# Side-chain replacements in an antibody Fv modelled against a RelE/ParE family toxin

The target was a bacterial type II toxin-antitoxin system RelE/ParE family toxin.

Target sequence: MKIDAGPGKRLQKKLVQIDAAERLEDLRAPPGNHLEKLSGDRAGQYSIRINDQWRICFQWRASDAFEVEITDYH

Starting Fv, numbered sequentially along each chain: VH: EVQLQESGPGLVQPSQSLSITCTVSGFSLDKYMFHWVRQSPGKGLEWLGVIATMGFKRYNAAFISRLSISKDNSKSQVFFKMNSLQTNDTAIYFCVRSGGRRLHSYYWGQGTLVTVSA VL: DVLMTQTPLSLPVSLGDQASISCRSSQTIPGPKVMYYLEWYLQKPGQSPKLLIYKGTYTHSGVPDRFSGSGSGTDFTLKISRVEAADLGVYYCFQRLFFSSTFGGGTKLEIK

This is the structural model for those sequences.
Amino acid sequence: MKIDAGPGKRLQKKLVQIDAAERLEDLRAPPGNHLEKLSGDRAGQYSIRINDQWRICFQWRASDAFEVEITDYH
Amino acid sequence: EVQLQESGPGLVQPSQSLSITCTVSGFSLDKYMFHWVRQSPGKGLEWLGVIATMGFKRYNAAFISRLSISKDNSKSQVFFKMNSLQTNDTAIYFCVRSGGRRLHSYYWGQGTLVTVSA
Amino acid sequence: DVLMTQTPLSLPVSLGDQASISCRSSQTIPGPKVMYYLEWYLQKPGQSPKLLIYKGTYTHSGVPDRFSGSGSGTDFTLKISRVEAADLGVYYCFQRLFFSSTFGGGTKLEIK
Repeated sequence: MKIDAGPGKRLQKKLVQIDAAERLEDLRAPPGNHLEKLSGDRAGQYSIRINDQWRICFQWRASDAFEVEITDYH
Repeated sequence: EVQLQESGPGLVQPSQSLSITCTVSGFSLDKYMFHWVRQSPGKGLEWLGVIATMGFKRYNAAFISRLSISKDNSKSQVFFKMNSLQTNDTAIYFCVRSGGRRLHSYYWGQGTLVTVSA
Repeated sequence: DVLMTQTPLSLPVSLGDQASISCRSSQTIPGPKVMYYLEWYLQKPGQSPKLLIYKGTYTHSGVPDRFSGSGSGTDFTLKISRVEAADLGVYYCFQRLFFSSTFGGGTKLEIK
């Protein structure tokens, strides 16, 4: 599938939410984030939804996100 | 050993299309994302686009009308095609691996020079 | 899209000098957790760019501690405390907030 424009402003909004989060559970709001704990090859990671095509995947340690990656939904 | 090797035409005439193949070895193609980046004297480094693990793509808006990225997991190859080349498209074109389980480490190919000249 | 404006374009120095390179983004890069999208690269002649700093301030493995990154919001700085011959080349800032983000225009660090 070809994507003509990136998830621009939505991505930036989601990154602001990740930056503001104190605990992983904070990322359950808004519900459109669809916060998930990943499994398989991505075990130990979490993701939140940007749109139908893109998610932000990351590790969560203490109060910070690490290894942040924008990738397509499995 | 992780390797990325770009193979392109070297010389292209204006208005023609450019096709570059990035052949990878030492890792499984389907677990990573691949970016295309070019470098020219006038503009330095420019990010062109990416193909992600499942095949979703994202392109630089300035190139979106003439750029196509694809891959073939079974051949361990990533493909870059750009239409309607002009002389200012002369650059070294790189394929770049990102993603995976570890810290964001970009692994760069050696690059292939493409010259657009009448 | 996010534009990265890098200054100076050329930075002549003597060996042992401190060097400072500036990068400004057209959009705010959110606080320290999200700074992981700001990186600094060094490209030496005939080589691919090499990562120096990630997450705005973290030094990549094998990079000397004389390199440091700082900044917030839209303004970011790379400092080299004592320039050595091995540090010469072109430095790029890169912001990964959007994949369509560009590199900065580059700063050539060169001997006076």

All structures and binding outcomes were computed, and none was measured.

## 1. VH K57→T/R58→I

The predicted effect of VH K57→T/R58→I on binding was detrimental. Both replacements removed positive charge from CDR-H2, but neither the mutant nor the starting design could be placed reliably on the target, so contacts offered no explanation.

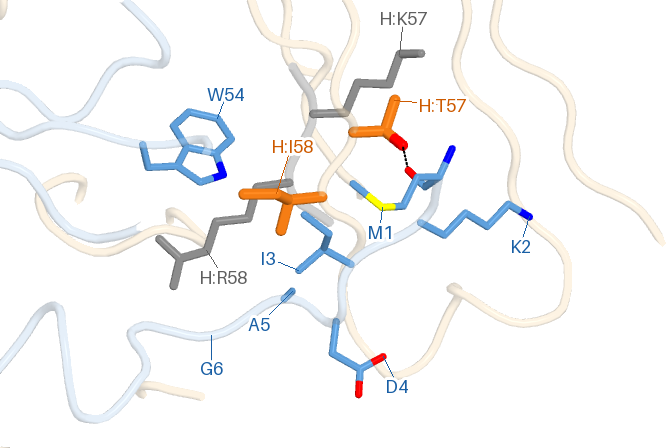
VH K57→T/R58→I near target M1 to G6 and W54, with old side chains gray, new ones orange and target residues blue. In every panel, a dashed line is a polar contact in that particular model; only those that persist from model to model count as bonds in the text.

## 2. VH R58→N/Y59→F

The predicted affinity of VH R58→N/Y59→F sank below that of the starting design, which remained the incumbent. CDR-H2 lost a charge and a hydroxyl, and the binding mode stayed too uncertain to interpret.

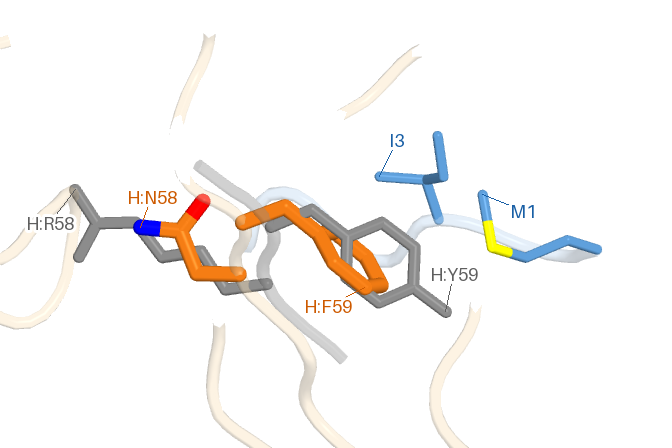
VH R58→N/Y59→F near target M1 and I3, with the old binder superposed on the new pose.

## 3. VH T53→Y/F56→G and VL V34→L

Swapping in VH T53→Y/F56→G and VL V34→L gave a far stronger predicted binder, which became the incumbent. A well-defined complex emerged, in which VH Y53 hydrogen-bonded to target R42 and E69 and lay against R42, T71 and Y73. The backbones of VH Y53 and G56 bonded to target D72, while VL L34 met target D19 through packing and a backbone hydrogen bond.

Tyrosine plausibly reached polar partners inaccessible to threonine, and glycine may have let the loop settle around target D72, although no replacement was tested alone.

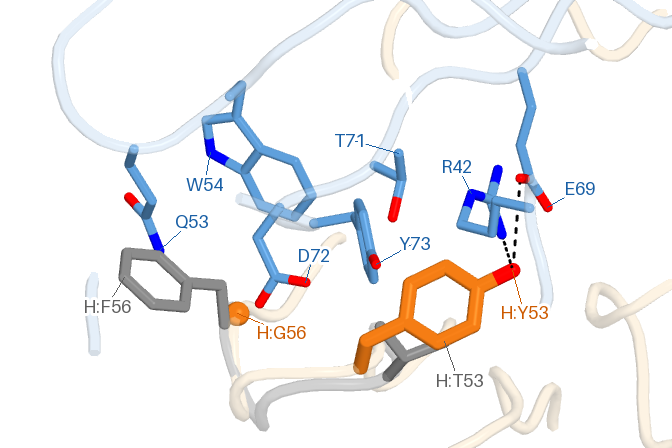
VH T53→Y/F56→G with target R42, E69, T71, D72 and Y73.

## 4. VH G56→R and VL Y58→A/L97→T

The modelled effect of VH G56→R with VL Y58→A/L97→T was strongly detrimental, and the complex became uncertain. Previously, VH G56 had bonded to target D72, while VL Y58 and L97 had covered target F66 and L15, respectively. Crowding in CDR-H2 or loss of hydrophobic cover could each have been responsible.

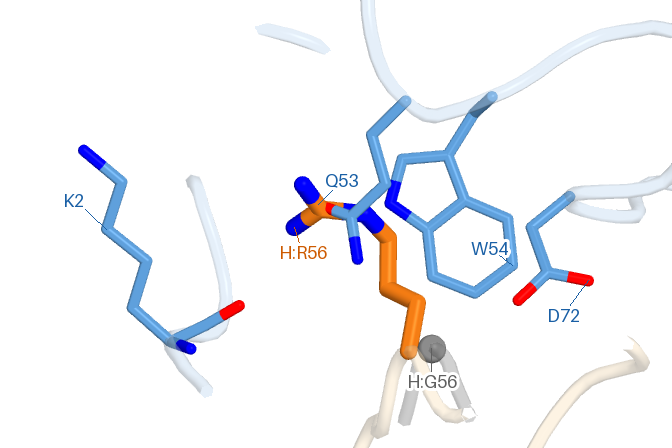
VH G56→R, superposed on the earlier pose, near target K2, Q53, W54 and D72.

## 5. VH Y53→R and VL L97→V/F98→V

The computed affinity of VH Y53→R with VL L97→V/F98→V fell far below the incumbent's. No reliable binding mode remained. Arginine replaced a hydrogen-bond partner of target R42 with a potentially repelling charge, and the valines may have been too short to reach target L15 and Q12 as their predecessors had.

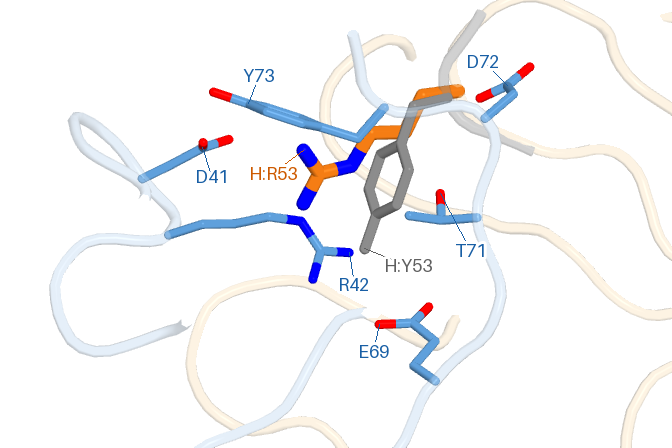
VH Y53→R with target D41, R42, E69 and T71 to Y73.

## 6. VH D30→T and VL G31→L

Introducing VH D30→T and VL G31→L left predicted binding about equally strong, and the incumbent was kept. VH position 30 made no persistent contact with either side chain. In CDR-L1, glycine had only grazed target D19, whereas leucine rested on target L15, V16 and D19, and VL I29 reached target Q12. This added helix packing brought no evident net gain.

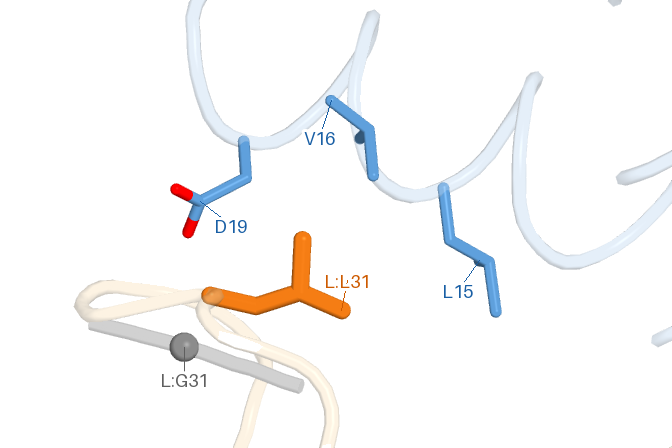
VL G31→L with target L15, V16 and D19.

## 7. VH K31→N/Y53→H/G56→L

The effect of VH K31→N/Y53→H/G56→L on predicted binding was unfavorable. Asparagine exchanged a salt bridge to target D41 for a hydrogen bond, and histidine bonded to target R42 and T71 but lost tyrosine's bond to E69. Leucine preserved the backbone bond to target D72 and added packing on Q53 and W54, while VH S98 and G99 gained bonds to target E69. The losses apparently outweighed these gains.

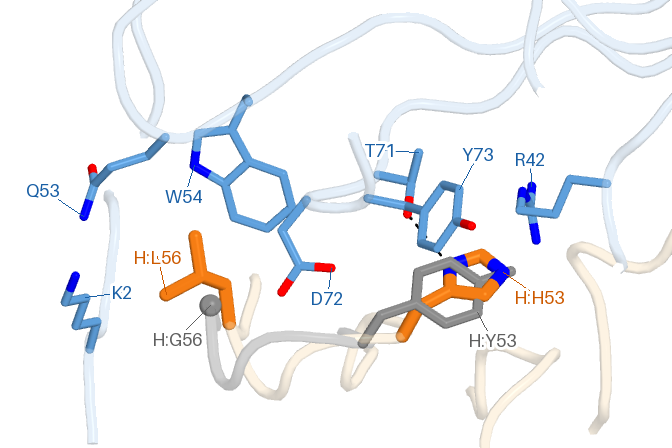
VH Y53→H/G56→L with target R42, Q53, W54 and T71 to Y73.

## 8. VH Y59→F/R102→L and VL Q27→V

The predicted affinity of VH Y59→F/R102→L with VL Q27→V rose above the incumbent's, and all three replacements were carried forward. Unlike the tyrosine before it, VH F59 lay against target K2 and formed main-chain hydrogen bonds with I3 and A5. VH L102 and VL V27 made only glancing contacts.

VH M33, W47 and R58 gained packing, while VL Y58, R96 and F98 lost contacts. Engagement of the target's N-terminus may have helped, but the individual contributions were unresolved.

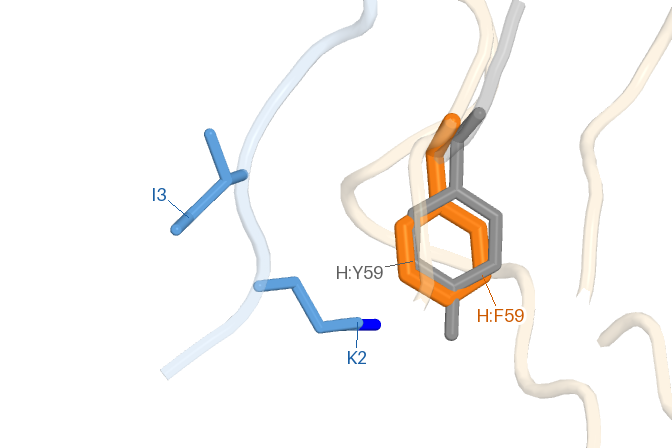
VH Y59→F with target K2 and I3.

## 9. VH M54→S and VL G31→L

Swapping in VH M54→S and VL G31→L produced a stronger modelled binder and a new incumbent. Serine kept methionine's packing and backbone bond with target D72, and leucine again covered target L15, V16 and D19. VH R58 gained contacts with target I70, although VH K31, M33 and W47 lost some packing. Because mutant 6 had contained the same leucine without improving, the gain may have depended on serine or on the altered background.

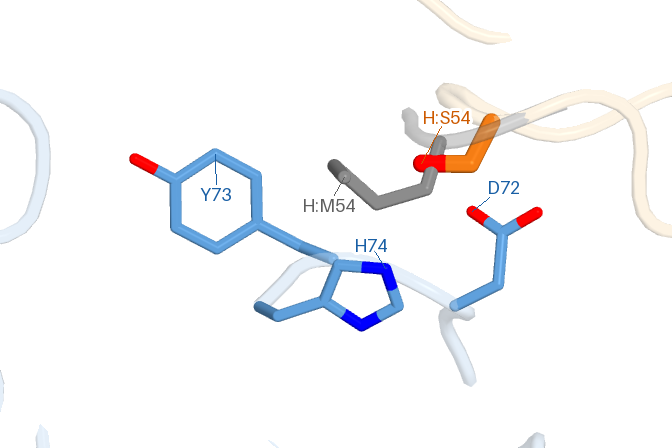
VH M54→S with target D72, Y73 and H74.

## 10. VH G55→L/K57→T and VL F98→H

The computed effect of VH G55→L/K57→T with VL F98→H was severely detrimental, leaving the Fv without a dependable placement. In the incumbent, the VH G55 backbone bonded to target D72, VH K57 brushed target W54, and VL F98 lay on target Q12 and L15. Leucine may have distorted the loop, and the more polar histidine may have suited the helix surface poorly.

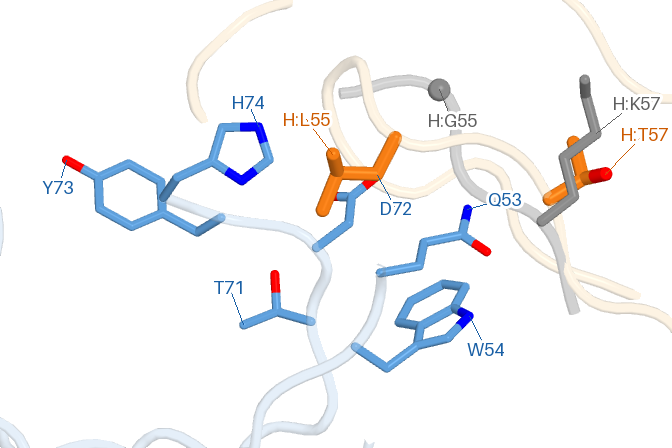
VH G55→L/K57→T, superposed on the earlier pose, near target Q53, W54 and T71 to H74.

## 11. VH D30→T and VL P32→K

The expected affinity of VH D30→T with VL P32→K dropped far below the incumbent's. Lysine traded proline's packing on target D19 for a backbone hydrogen bond. VL Y37 lost its bond to the target E67 backbone, and VL K55 its salt bridge to target D64. Since VH T30 made no lasting contact and had been tolerated in mutant 6, losing proline's restraint on CDR-L1 was the likelier cause.

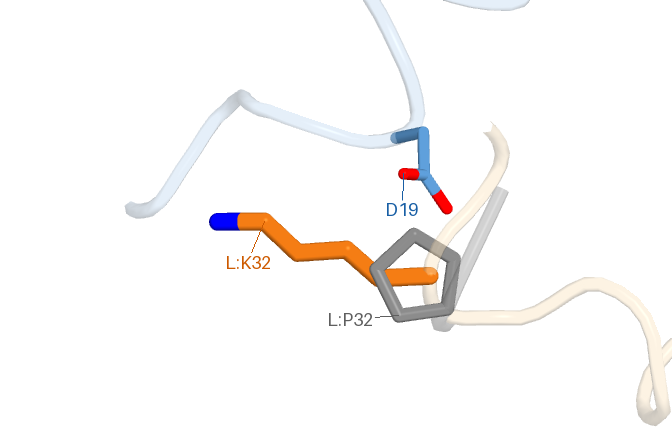
VL P32→K with target D19.

## 12. VH K57→T/G100→D and VL K33→H

Introducing VH K57→T/G100→D and VL K33→H made the Fv a much weaker predicted binder. VL K33 had bonded to the backbone of target D19, A21 and S63, whereas the shorter histidine engaged only D64 and F66. The Fv shifted, and VH Y53 lost its bond to target R42. VH T57 made marginal contacts and VH D100 no stable ones, although either could have acted indirectly.

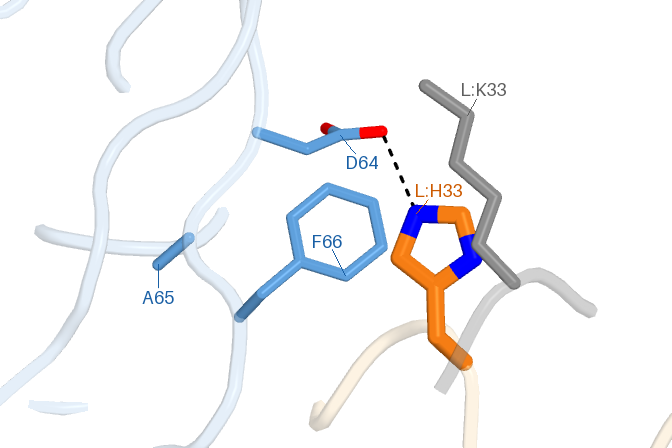
VL K33→H near target D64, A65 and F66, with the old binder superposed on the new pose.

## 13. VH R101→I and VL P32→K/K33→H

The predicted effect of VH R101→I with VL P32→K/K33→H was highly unfavorable. VH position 101 remained peripheral. Both new VL residues bonded to target D19 through their main chains, but the bonds from VL K33 to the target backbone disappeared. Together with mutants 11 and 12, this suggested that the proline-lysine pair suited this helix end.

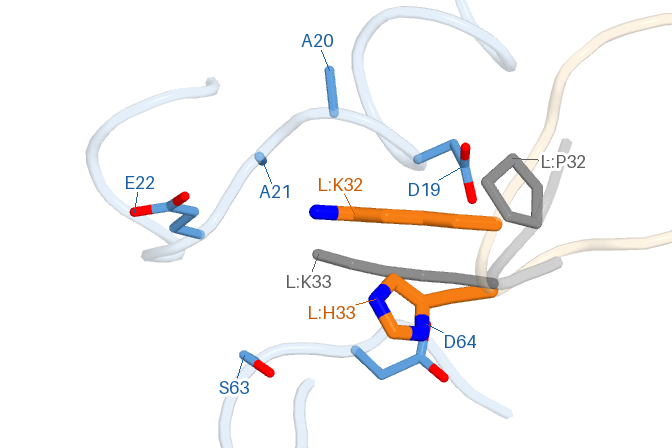
VL P32→K/K33→H with target D19 to E22, S63 and D64.

## 14. VH D30→T/A52→G/R101→I

The modelled affinity of VH D30→T/A52→G/R101→I stayed roughly level with that of the incumbent, which was retained. Glycine gave up alanine's packing on target W54, perhaps offset by new contacts from VH M33 to target T71 and from VH S54 to the target D72 backbone. VH positions 30 and 101 still made little or no contact, which pointed to the VL replacements as the liability in mutant 13.

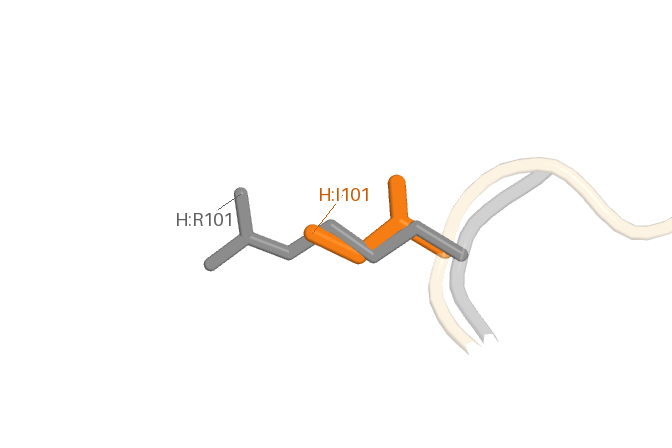
VH R101→I, with no target residue near enough to be drawn.

## 15. VH K57→T/G100→D

Swapping in VH K57→T/G100→D left a far weaker predicted binder. Threonine, like lysine, only skimmed target W54, and VH position 100 still had no steady partner. Nevertheless, the Fv moved, separating VL L34 from target I18 and breaking the salt bridge from VL K55 to target D64. The pair was thus damaging even without the VL replacement of mutant 12. Direct contacts did not explain this, though aspartate may have reshaped CDR-H3.

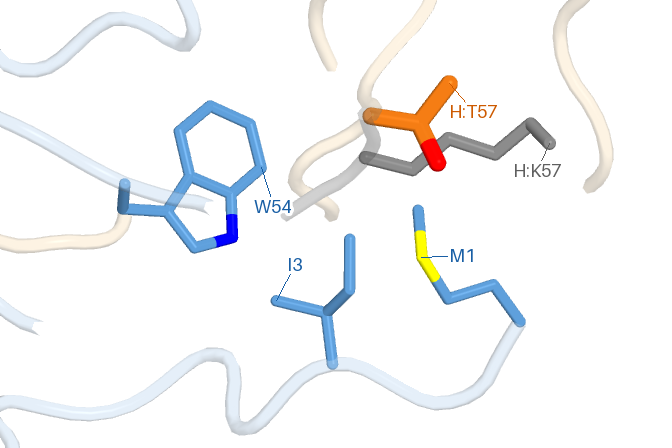
VH K57→T with target M1, I3 and W54.

## The resulting design and the target's preferences

Mutant 9 was the best design overall, with predicted binding far stronger than at the start. It carried VH T53→Y/M54→S/F56→G/Y59→F/R102→L and VL Q27→V/G31→L/V34→L.

Final sequence: VH: EVQLQESGPGLVQPSQSLSITCTVSGFSLDKYMFHWVRQSPGKGLEWLGVIAYSGGKRFNAAFISRLSISKDNSKSQVFFKMNSLQTNDTAIYFCVRSGGRLLHSYYWGQGTLVTVSA VL: DVLMTQTPLSLPVSLGDQASISCRSSVTIPLPKLMYYLEWYLQKPGQSPKLLIYKGTYTHSGVPDRFSGSGSGTDFTLKISRVEAADLGVYYCFQRLFFSSTFGGGTKLEIK

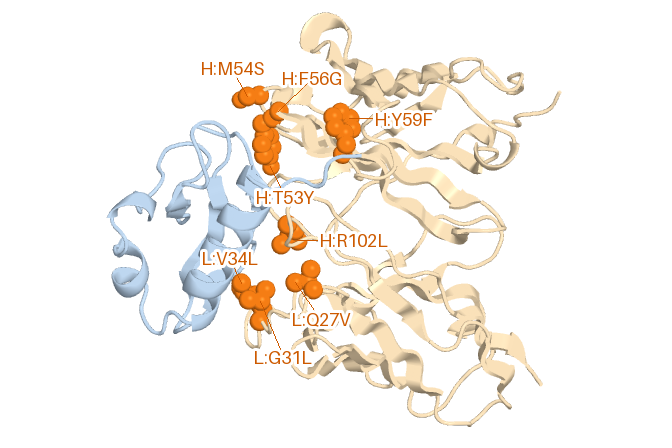
The final complex, with the target pale blue, the binder pale orange and side chains that differ from the start shown as orange spheres.

In VH, the predictions favored a hydrogen-bonding aromatic, Y53, between target R42 and E69, followed by small residues at 54 to 56 whose backbones engaged target D72. Basic VH K31 paired with target D41, and VH R58 lay against target W54 and I70. The contacts first made by VH F59 were not evident in the final interface.

In VL, they favored hydrophobic L31, L34, L97, F98 and F99 along the target helix from P7 to D19, with rigid VL P32 and long, basic VL K33 at its end. VL Y37 and R96 supplied hydrogen bonds to the target backbone around V68, VL K55 a positive charge for target D64, and VL Y58 an aromatic partner for target F66.

The predictions disfavored combinations that replaced VH Y53, VL P32 or VL K33, made VL L97 or F98 smaller or more polar, put leucine at VH 55 or arginine at VH 56, or paired VH K57→T with G100→D. Every mutant carried several replacements, so these preferences at individual positions remained inferences.